# Nanobody edits at the interface with a DUF6883 domain-containing protein

The target was a DUF6883 domain-containing protein from Methylobacteriaceae.

Target sequence, possibly a single domain of the protein: MSLDDQPTSWLIDQDKITKYLLNLTHRSGGPKPRFFLAFGFAIERPQILAHALASHPILNPPGRERTMPLGYPRLVFEGPLETPDGRAPQIRTVWQCEHPTEARFLTAVPLTR

Starting nanobody (VHH), numbered sequentially like the target: QVQLQESGGGLVQPGGSLRLSCAASGFFFVGANMSWVRQAPGEGREWVSGIIGIRGIKDYADSVKGRFTIARDNVKNTLYLLMDSLKSDDTAVYYCAKIRSGGNPKFQGAYDSWGQGTQVTVSS

The predicted pose of the binder on its target:
């Protein structure tokens, strides 16, 4: 996927950060809050994780498109996430494209060996 | 749910300055494509300025270049329009708006979320 074909907007809902990825008590979050907190993100500064996630596709091109039989296409990126502590762990970010130029954040998955 | 709310409008003399603010709930501005759009009495909506994506690429209508500055504060999740050297022609309701995917910011159909607007009045 060329840079000219990539979305120009990488939209992140606030709840994905505050109620899911950084929320230790979320029913379906699993180990994700512990992972992100361990790398220096904090629920008091959710914008730092949002910036890192929105940057992840730009820093890890070209990504790959997944056709979804019953839904919108998804874009998947894998590579280092910029973190406050500088360790830059490998993650996968998954984005949903309801329109060609806008991707909405779905989830991030740690890629620990 | 995206909700946008503008503030900072008011009455100002020609040559004066104002700073408009736009607060978002529901999403982060850092990755979004945003614009300021204004509507003068009895006229259609006119695009004023925009800021695109994570890189924050800024653009301005010719009528405001050199006088207005768009800015984004990712810490506060707030979009600003700094207006200097105001003229009577700048009198309008100013809206913060999110650009729809693939939208041309100069067309009203390009936006999928709008604030309520804030009034700016420049009178001699």
């Amino acid at each position: 996927m060329s840079l000219d074909d990539q979305p120009t907007s990488w939209l992140i809902d606030q709840d994905k950060i505050t109620k899911y990825l950084l929320n230790l008590t979320h029913r379906s979050g699993g180990p994700k809050p512990r992972f992100f907190l361990a790398f220096g993100f904090a629920i008091e500064r959710p914008q730092i994780l949002a910036h890192a996630l929105a940057s992840h596709p730009i820093l890890n091109p070209p990504g790959r498109e997944r056709t979804m039989p019953l839904g919108y296409p998804r874009l998947v990126f894998e590579g280092p996430l910029e973190t406050p502590d500088g360790r830059a762990p490998q993650i996968r970010t998954v984005w949903q494209c309801e329109h060609p130029t806008e991707a909405r954040f779905l989830t991030a998955v740690p890629l620990t060996r | 749910q995206v909700q946008l709310q503008e503030s900072g409008g008011g009455l100002v003399q020609p040559g004066g300055s104002l700073r408009l603010s736009c607060a978002a709930s529901g999403f982060f501005f850092v990755g979004a494509n945003m614009s300021w759009v204004r509507q003068a009495p009895g006229e259609g909506r006119e695009w004023v300025s925009g800021i695109i994506g994570i890189r924050g690429i800024k653009d301005y209508a010719d009528s405001v270049k050199g006088r207005f500055t768009i800015a984004r504060d990712n810490v506060k999740n707030t979009l600003y329009l700094l207006m200097d050297s105001l003229k009577s022609d700048d009198t309008a309701v100013y809206y913060c708006a999110k650009i729809r995917s693939g939208g041309n910011p100069k067309f009203q159909g390009a936006y999928d979320s709008w604030g309520q607007g804030t009034q700016v009045t420049v009178s001699s």

All structures were modeled rather than measured, so every effect on binding should be read as a prediction.

## CDR1 and CDR3 contacts

The first design combined F28G in CDR1 with K98F in CDR3. Binder F28 had packed against target I12, D13, Q14, I17, P46, Q47 and A50 and shared a backbone hydrogen bond with I12. Binder K98 had rested on target L11 and formed a salt bridge with E102. Predicted affinity was far lower, and the starting nanobody remained the template, the running best on which edits were made. The variant could not be placed reliably on the target. Loss of the aromatic packing, the charge pair or both was the probable cause.

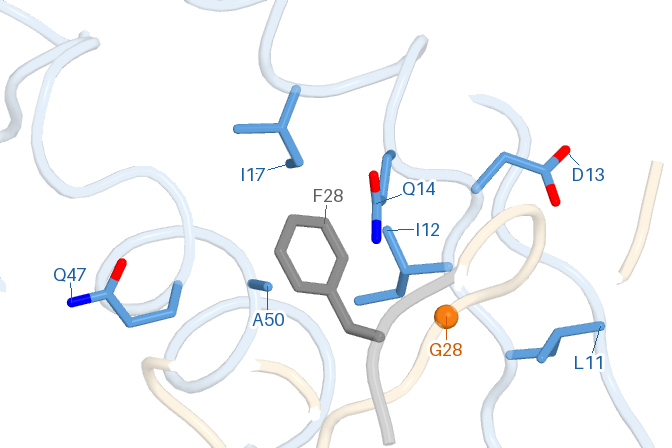
F28G laid onto the earlier design's pose near target I12, Q14, I17 and A50, with the old side chain gray, the new one orange and target residues blue. Throughout, dashed lines are the polar contacts of just the one model drawn; the discussion ignores those that don't recur across predictions.

The next design carried R100G and S101G in CDR3. Binder R100 had made no lasting contact, whereas S101 had hydrogen-bonded to the backbone and side chain of target T101 and packed against T101 and E102. This design outperformed the template in silico by a wide margin and replaced it. Both glycines only grazed target T101 and E102, with G101 also brushing target H99. The contacts did not explain the gain, although glycine may have allowed the loop a less strained conformation.

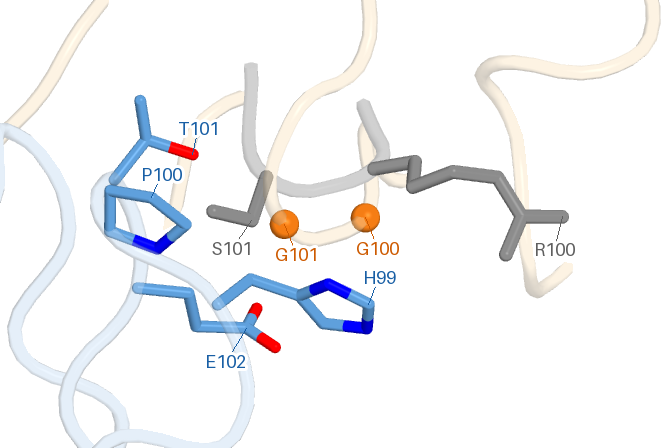
R100G and S101G beside target H99, P100, T101 and E102.

F28I was then paired with I54Q in CDR2. Binder F28 had occupied the site around target I12, I17 and A50, and binder I54 had lain against H51, A54, S55 and I58 on a target helix. By the model, the design was far less likely to bind, and the template was kept. No dependable binding geometry emerged. Branched isoleucine may have fitted poorly where a flat ring had been, and polar glutamine may have suited the helix less well, but the effects were not separated.

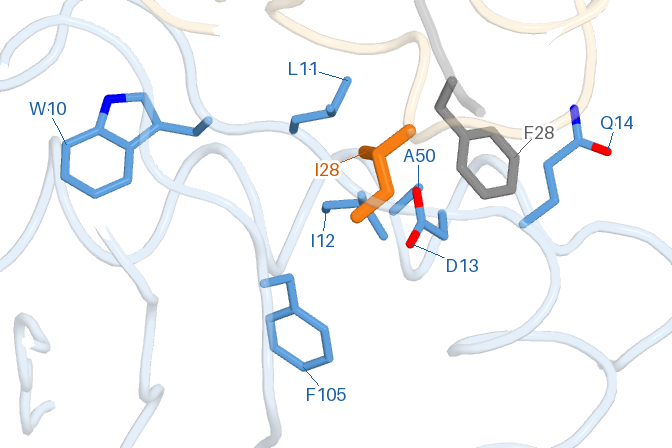
F28I laid onto the earlier design's pose, with target W10, I12, Q14, A50 and F105.

A32V and G103Y enlarged two small binder residues. A32 had lightly touched target S9 and L11, and G103 had only skimmed target T101. Predicted affinity was higher, and both edits entered the template. V32 now packed against target L11, while Y103 stayed at the fringe of T101. Target S9 lost its hydrogen bond with the binder's G31 backbone and its packing with binder N33. Added hydrophobic contact with the leucine was a plausible benefit, although neither edit was tested alone.

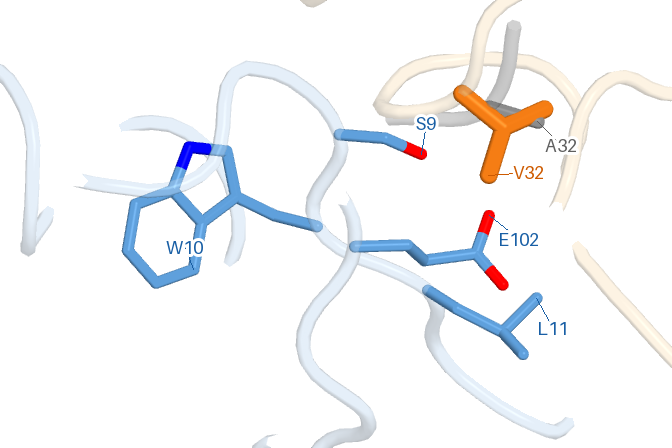
A32V beside target S9, W10, L11 and E102.

## The rim near target I58 and E102

R55G and I99F altered binder residues that had made only glancing contact, R55 with target I58 and I99 with target E102. Predicted affinity was essentially unchanged, so neither edit was retained. G55 had no persistent partner, and F99 still hardly reached E102. Both positions appeared too peripheral for these substitutions to matter much, though opposing effects could have canceled.

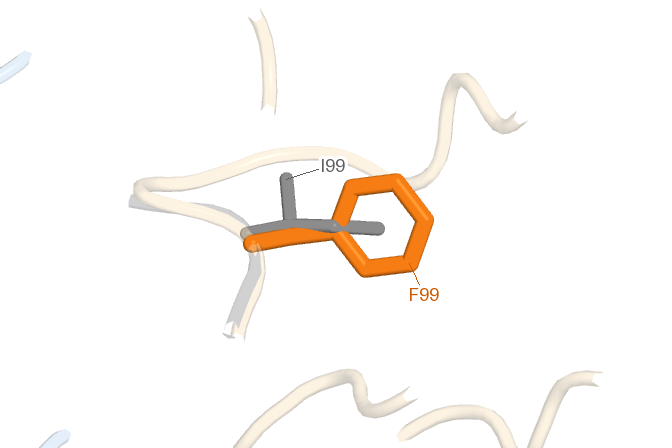
I99F, with no target residue close enough to be drawn.

## CDR1 and neighboring loops along the target strand and helices

Another design introduced F27T and I54N. Binder F27 had packed against target L11 and hydrogen-bonded to Q14 through its backbone, while binder I54 had contacted target H51 and I58. The pair was predicted to destabilize the complex greatly and was dropped. T27 preserved the old contacts and added a hydrogen bond to the target I12 backbone. N54 traded its packing for a hydrogen bond to target S55, and binder K98 lost its packing against L11. The new bonds probably failed to repay the lost hydrophobic burial, since polar groups must give up water to form them.

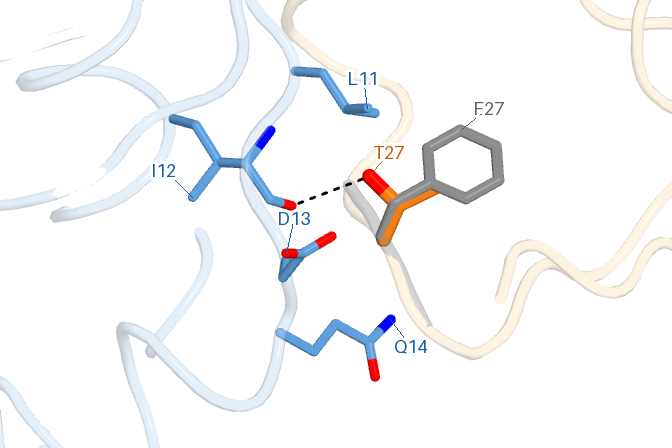
F27T alongside target L11, I12, D13 and Q14.

F28L and Y103L replaced two aromatic binder residues with leucine. F28 had spanned target I12, D13, Q14, I17, P46, Q47 and A50, whereas Y103 had just reached target T101. The design underperformed in silico, leaving the template in place. L28 kept the backbone bond to I12 but packed only against Q14 and A50, and the bond from binder F27 to Q14 disappeared. Elsewhere, binder N33 gained contacts with target S9, and binder D112 hydrogen-bonded to target H99. The reduced packing suggested that a smaller hydrophobic side chain could not fill the site as the ring had.

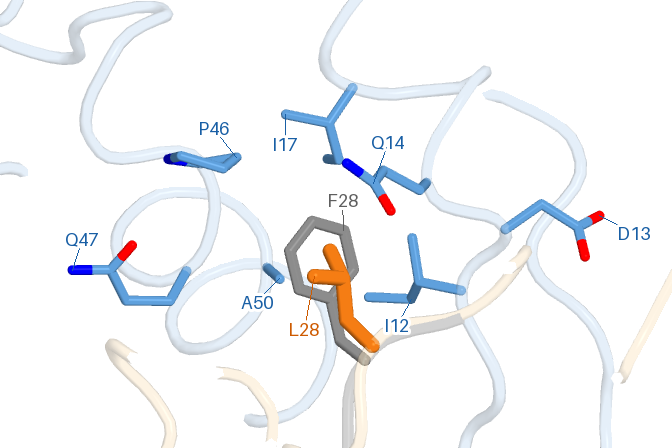
F28L among target I12, Q14, I17, P46, Q47 and A50.

G31S was tested with Y103F. Binder G31 had formed a backbone hydrogen bond with target W10, and Y103 had sat at the edge of target T101. Predicted affinity was lower, and the edits were not kept. S31 retained that bond, added another to the W10 backbone and packed against W10, while binder I54 gained contact with target S55. F103 had no sustained contact. The added contacts did not account for the decline, which could have reflected loss of glycine's backbone freedom or of the tyrosine hydroxyl.

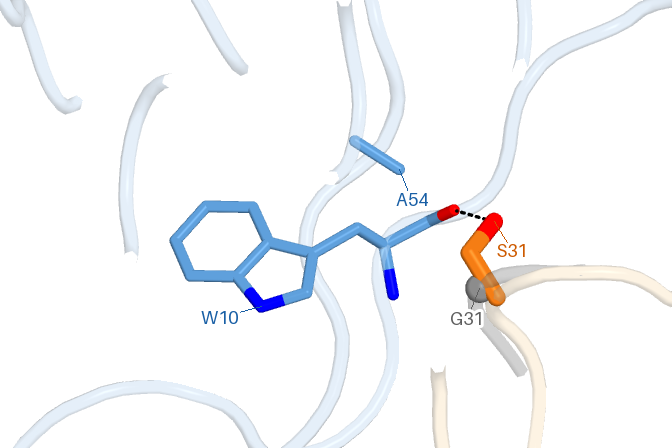
G31S near target W10 and A54.

V30L and G31L placed leucines at adjacent CDR1 positions. V30 had packed against target A50 and H51, and G31 had paired with the target W10 backbone. The model rated this design much less likely to bind, and the template stood. L31 reached target I12, A50 and A54 but lost the W10 bond, while L30 touched only H51. Binder F28 lost its bond to I12 and contact with D13, and binder V32 no longer packed against L11. The extra bulk seemed to have pushed CDR1 out of its alignment with the target strand.

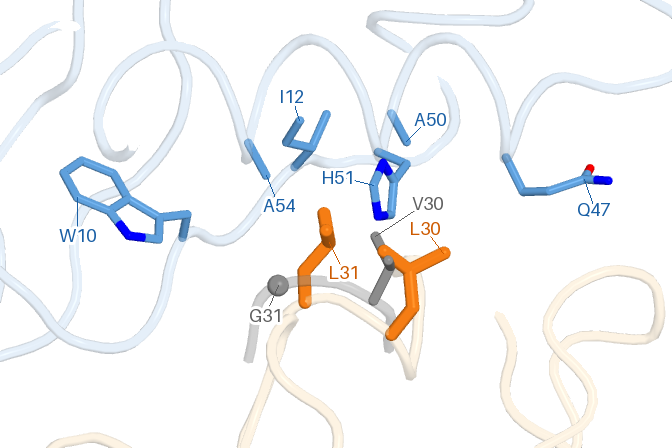
V30L and G31L with target W10, I12, A50, H51 and A54.

The following design combined F28H with D112T. Binder F28 had bridged the target's I12 region and the helix bearing P46, Q47 and A50, while binder D112 had lain near the similarly negative target E102. Predicted affinity fell far below that of the template, which was retained. The model found no reliable placement for the variant. Histidine, though aromatic, is smaller and more polar than phenylalanine and may have suited the site poorly. Any benefit from removing the charge repulsion could not be discerned in this pairing.

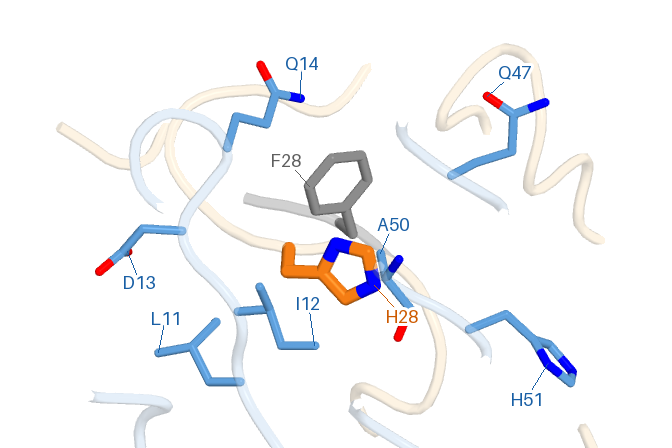
F28H laid onto the earlier design's pose near target I12, Q14, Q47, A50 and H51.

G31F and R55H changed the binder glycine bonded to target W10 and the arginine that had brushed target I58. In silico, the design underperformed severely and was set aside. F31 kept the W10 bond, gained a backbone hydrogen bond to target S9 and packed against target W10 and A54. H55 made no consistent contact. These contacts did not explain the loss, but it fitted the serine and leucine results in suggesting that position 31 favored glycine.

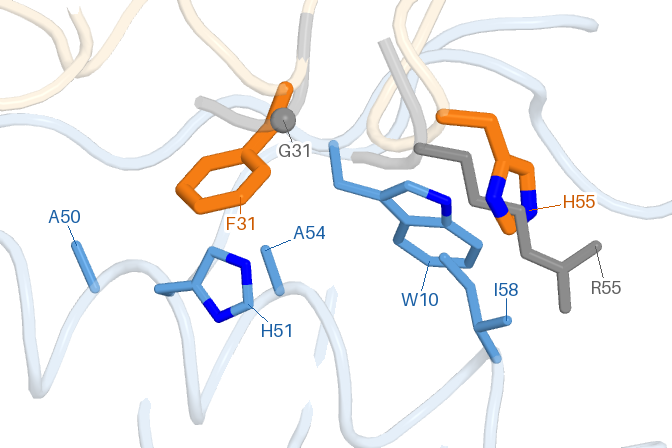
G31F and R55H with target W10, A50, H51, A54 and I58.

## CDR1 and the CDR3 contact with target T101

F28N was combined with G102K. The binder F28 ring had sat among target I12, I17, P46, A50 and their neighbors, and the backbone of binder G102 had hydrogen-bonded to target T101. The edits were predicted to destabilize the complex strongly, and neither was adopted. The bound arrangement was too uncertain to assign contacts. Small, polar asparagine was unlikely to replace the ring's packing, and lysine may also have restricted the glycine-rich CDR3.

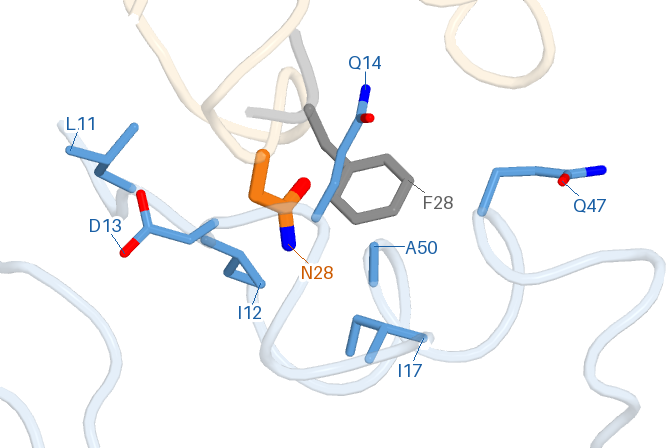
F28N laid onto the earlier design's pose, with target I12, Q14, I17, Q47 and A50.

V32A and Y103S shortened the binder side chains that had packed against target L11 and grazed target T101, respectively. The result was less likely to bind, by the model, so the template kept V32 and Y103. A32 touched target S9 and L11 only lightly, S103 remained marginal at T101, and binder G31 regained its backbone bond to S9. This mirrored the earlier gain and was consistent with useful valine packing against L11, but position 103 had again changed at the same time.

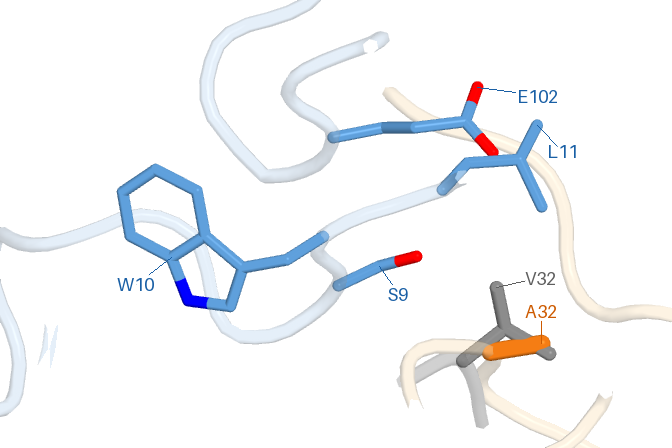
V32A beside target S9, W10, L11 and E102.

## CDR1 near target Q14 and W10

G26Y and F28Q both lay in CDR1. G26 had shared a backbone hydrogen bond with target Q14, and F28 had bonded to target I12 while packing broadly around I17 and A50. Predicted affinity was much lower, and the template was unchanged. Both positions kept their backbone bonds, but Y26 added no packing and Q28 packed only against A50. Binder F27 lost its bond to Q14 and binder K98 its contact with L11, although binder G31 and I54 gained contacts with target S9 and S55, respectively. Backbone pairing appeared insufficient without the phenyl ring.

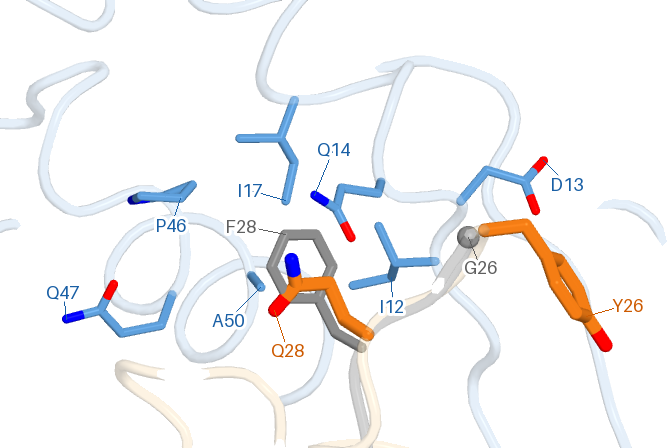
G26Y and F28Q near target I12, Q14, I17, P46, Q47 and A50.

F27K was paired with G31F. Binder F27 had covered target L11 and bonded to Q14, and binder G31 had bonded to target W10. This design greatly underperformed the template in silico and was discarded. No trustworthy model of the complex resulted. A charge beside the leucine may have been unfavorable, but G31F had already featured in a large decline, so the cost of lysine remained uncertain.

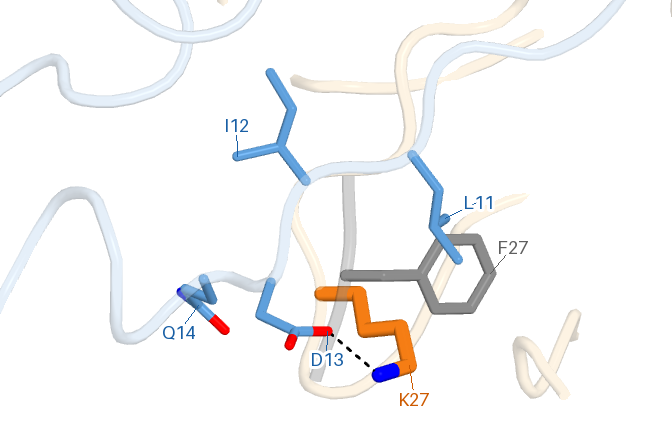
F27K alongside target L11, I12, D13 and Q14.

## The CDR2 helix contact and the CDR3 rim

I54V and I99H replaced two binder isoleucines. I54 had packed against target H51 and I58, and I99 had scarcely contacted target E102. The pair was predicted to stabilize the complex, and the design became the template. V54 packed against target A54 as well as H51 and I58. Binder H99 remained at the margin of E102, and binder K98 lost its packing against target L11. The shorter valine may have seated more closely on the helix while staying hydrophobic, though a contribution from histidine could not be excluded.

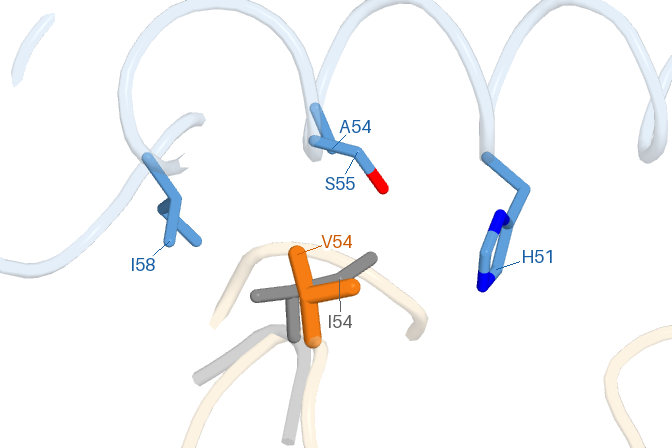
I54V against target H51, A54, S55 and I58.

## The whole interface

The best design overall carried A32V, I54V, I99H, R100G, S101G and G103Y. Its predicted affinity was far higher than that of the starting nanobody, and its interface was modeled with confidence.

Final sequence: QVQLQESGGGLVQPGGSLRLSCAASGFFFVGVNMSWVRQAPGEGREWVSGIIGVRGIKDYADSVKGRFTIARDNVKNTLYLLMDSLKSDDTAVYYCAKHGGGYNPKFQGAYDSWGQGTQVTVSS

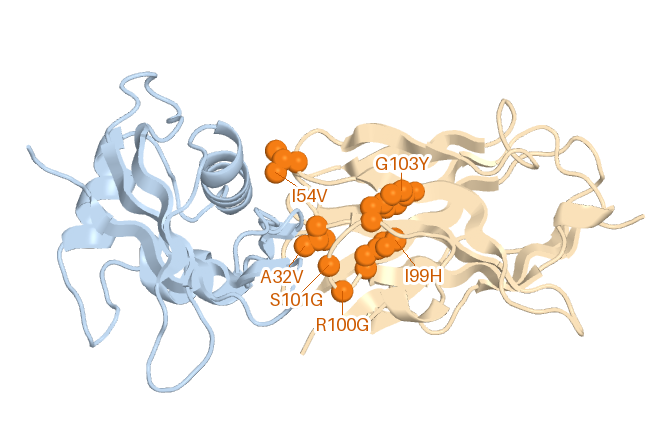
The whole final complex, with the target pale blue, the binder pale orange and side chains that differ from the start as orange spheres.

The predictions favored an interface carried by CDR1, with the backbones of binder G26, F28 and G31 bonded to those of target Q14, I12 and W10. Phenylalanine was preferred at position 28, reaching from target I12 and I17 to P46, Q47 and A50. Hydrophobic side chains supported it: binder F27 and V32 against target L11, and compact V30 and V54 along the helix from target A50 to I58. In CDR3, the favored design had glycines at 100 and 101, a salt bridge from K98 to target E102, and a backbone bond from G102 to target T101.

Because edits came in pairs, these single-position preferences remained inferences. The predictions argued against replacing binder F28, adding a side chain at G31, or making binder positions 27 and 54 polar. Extra hydrogen bonds did not raise predicted affinity in designs that gave up those features.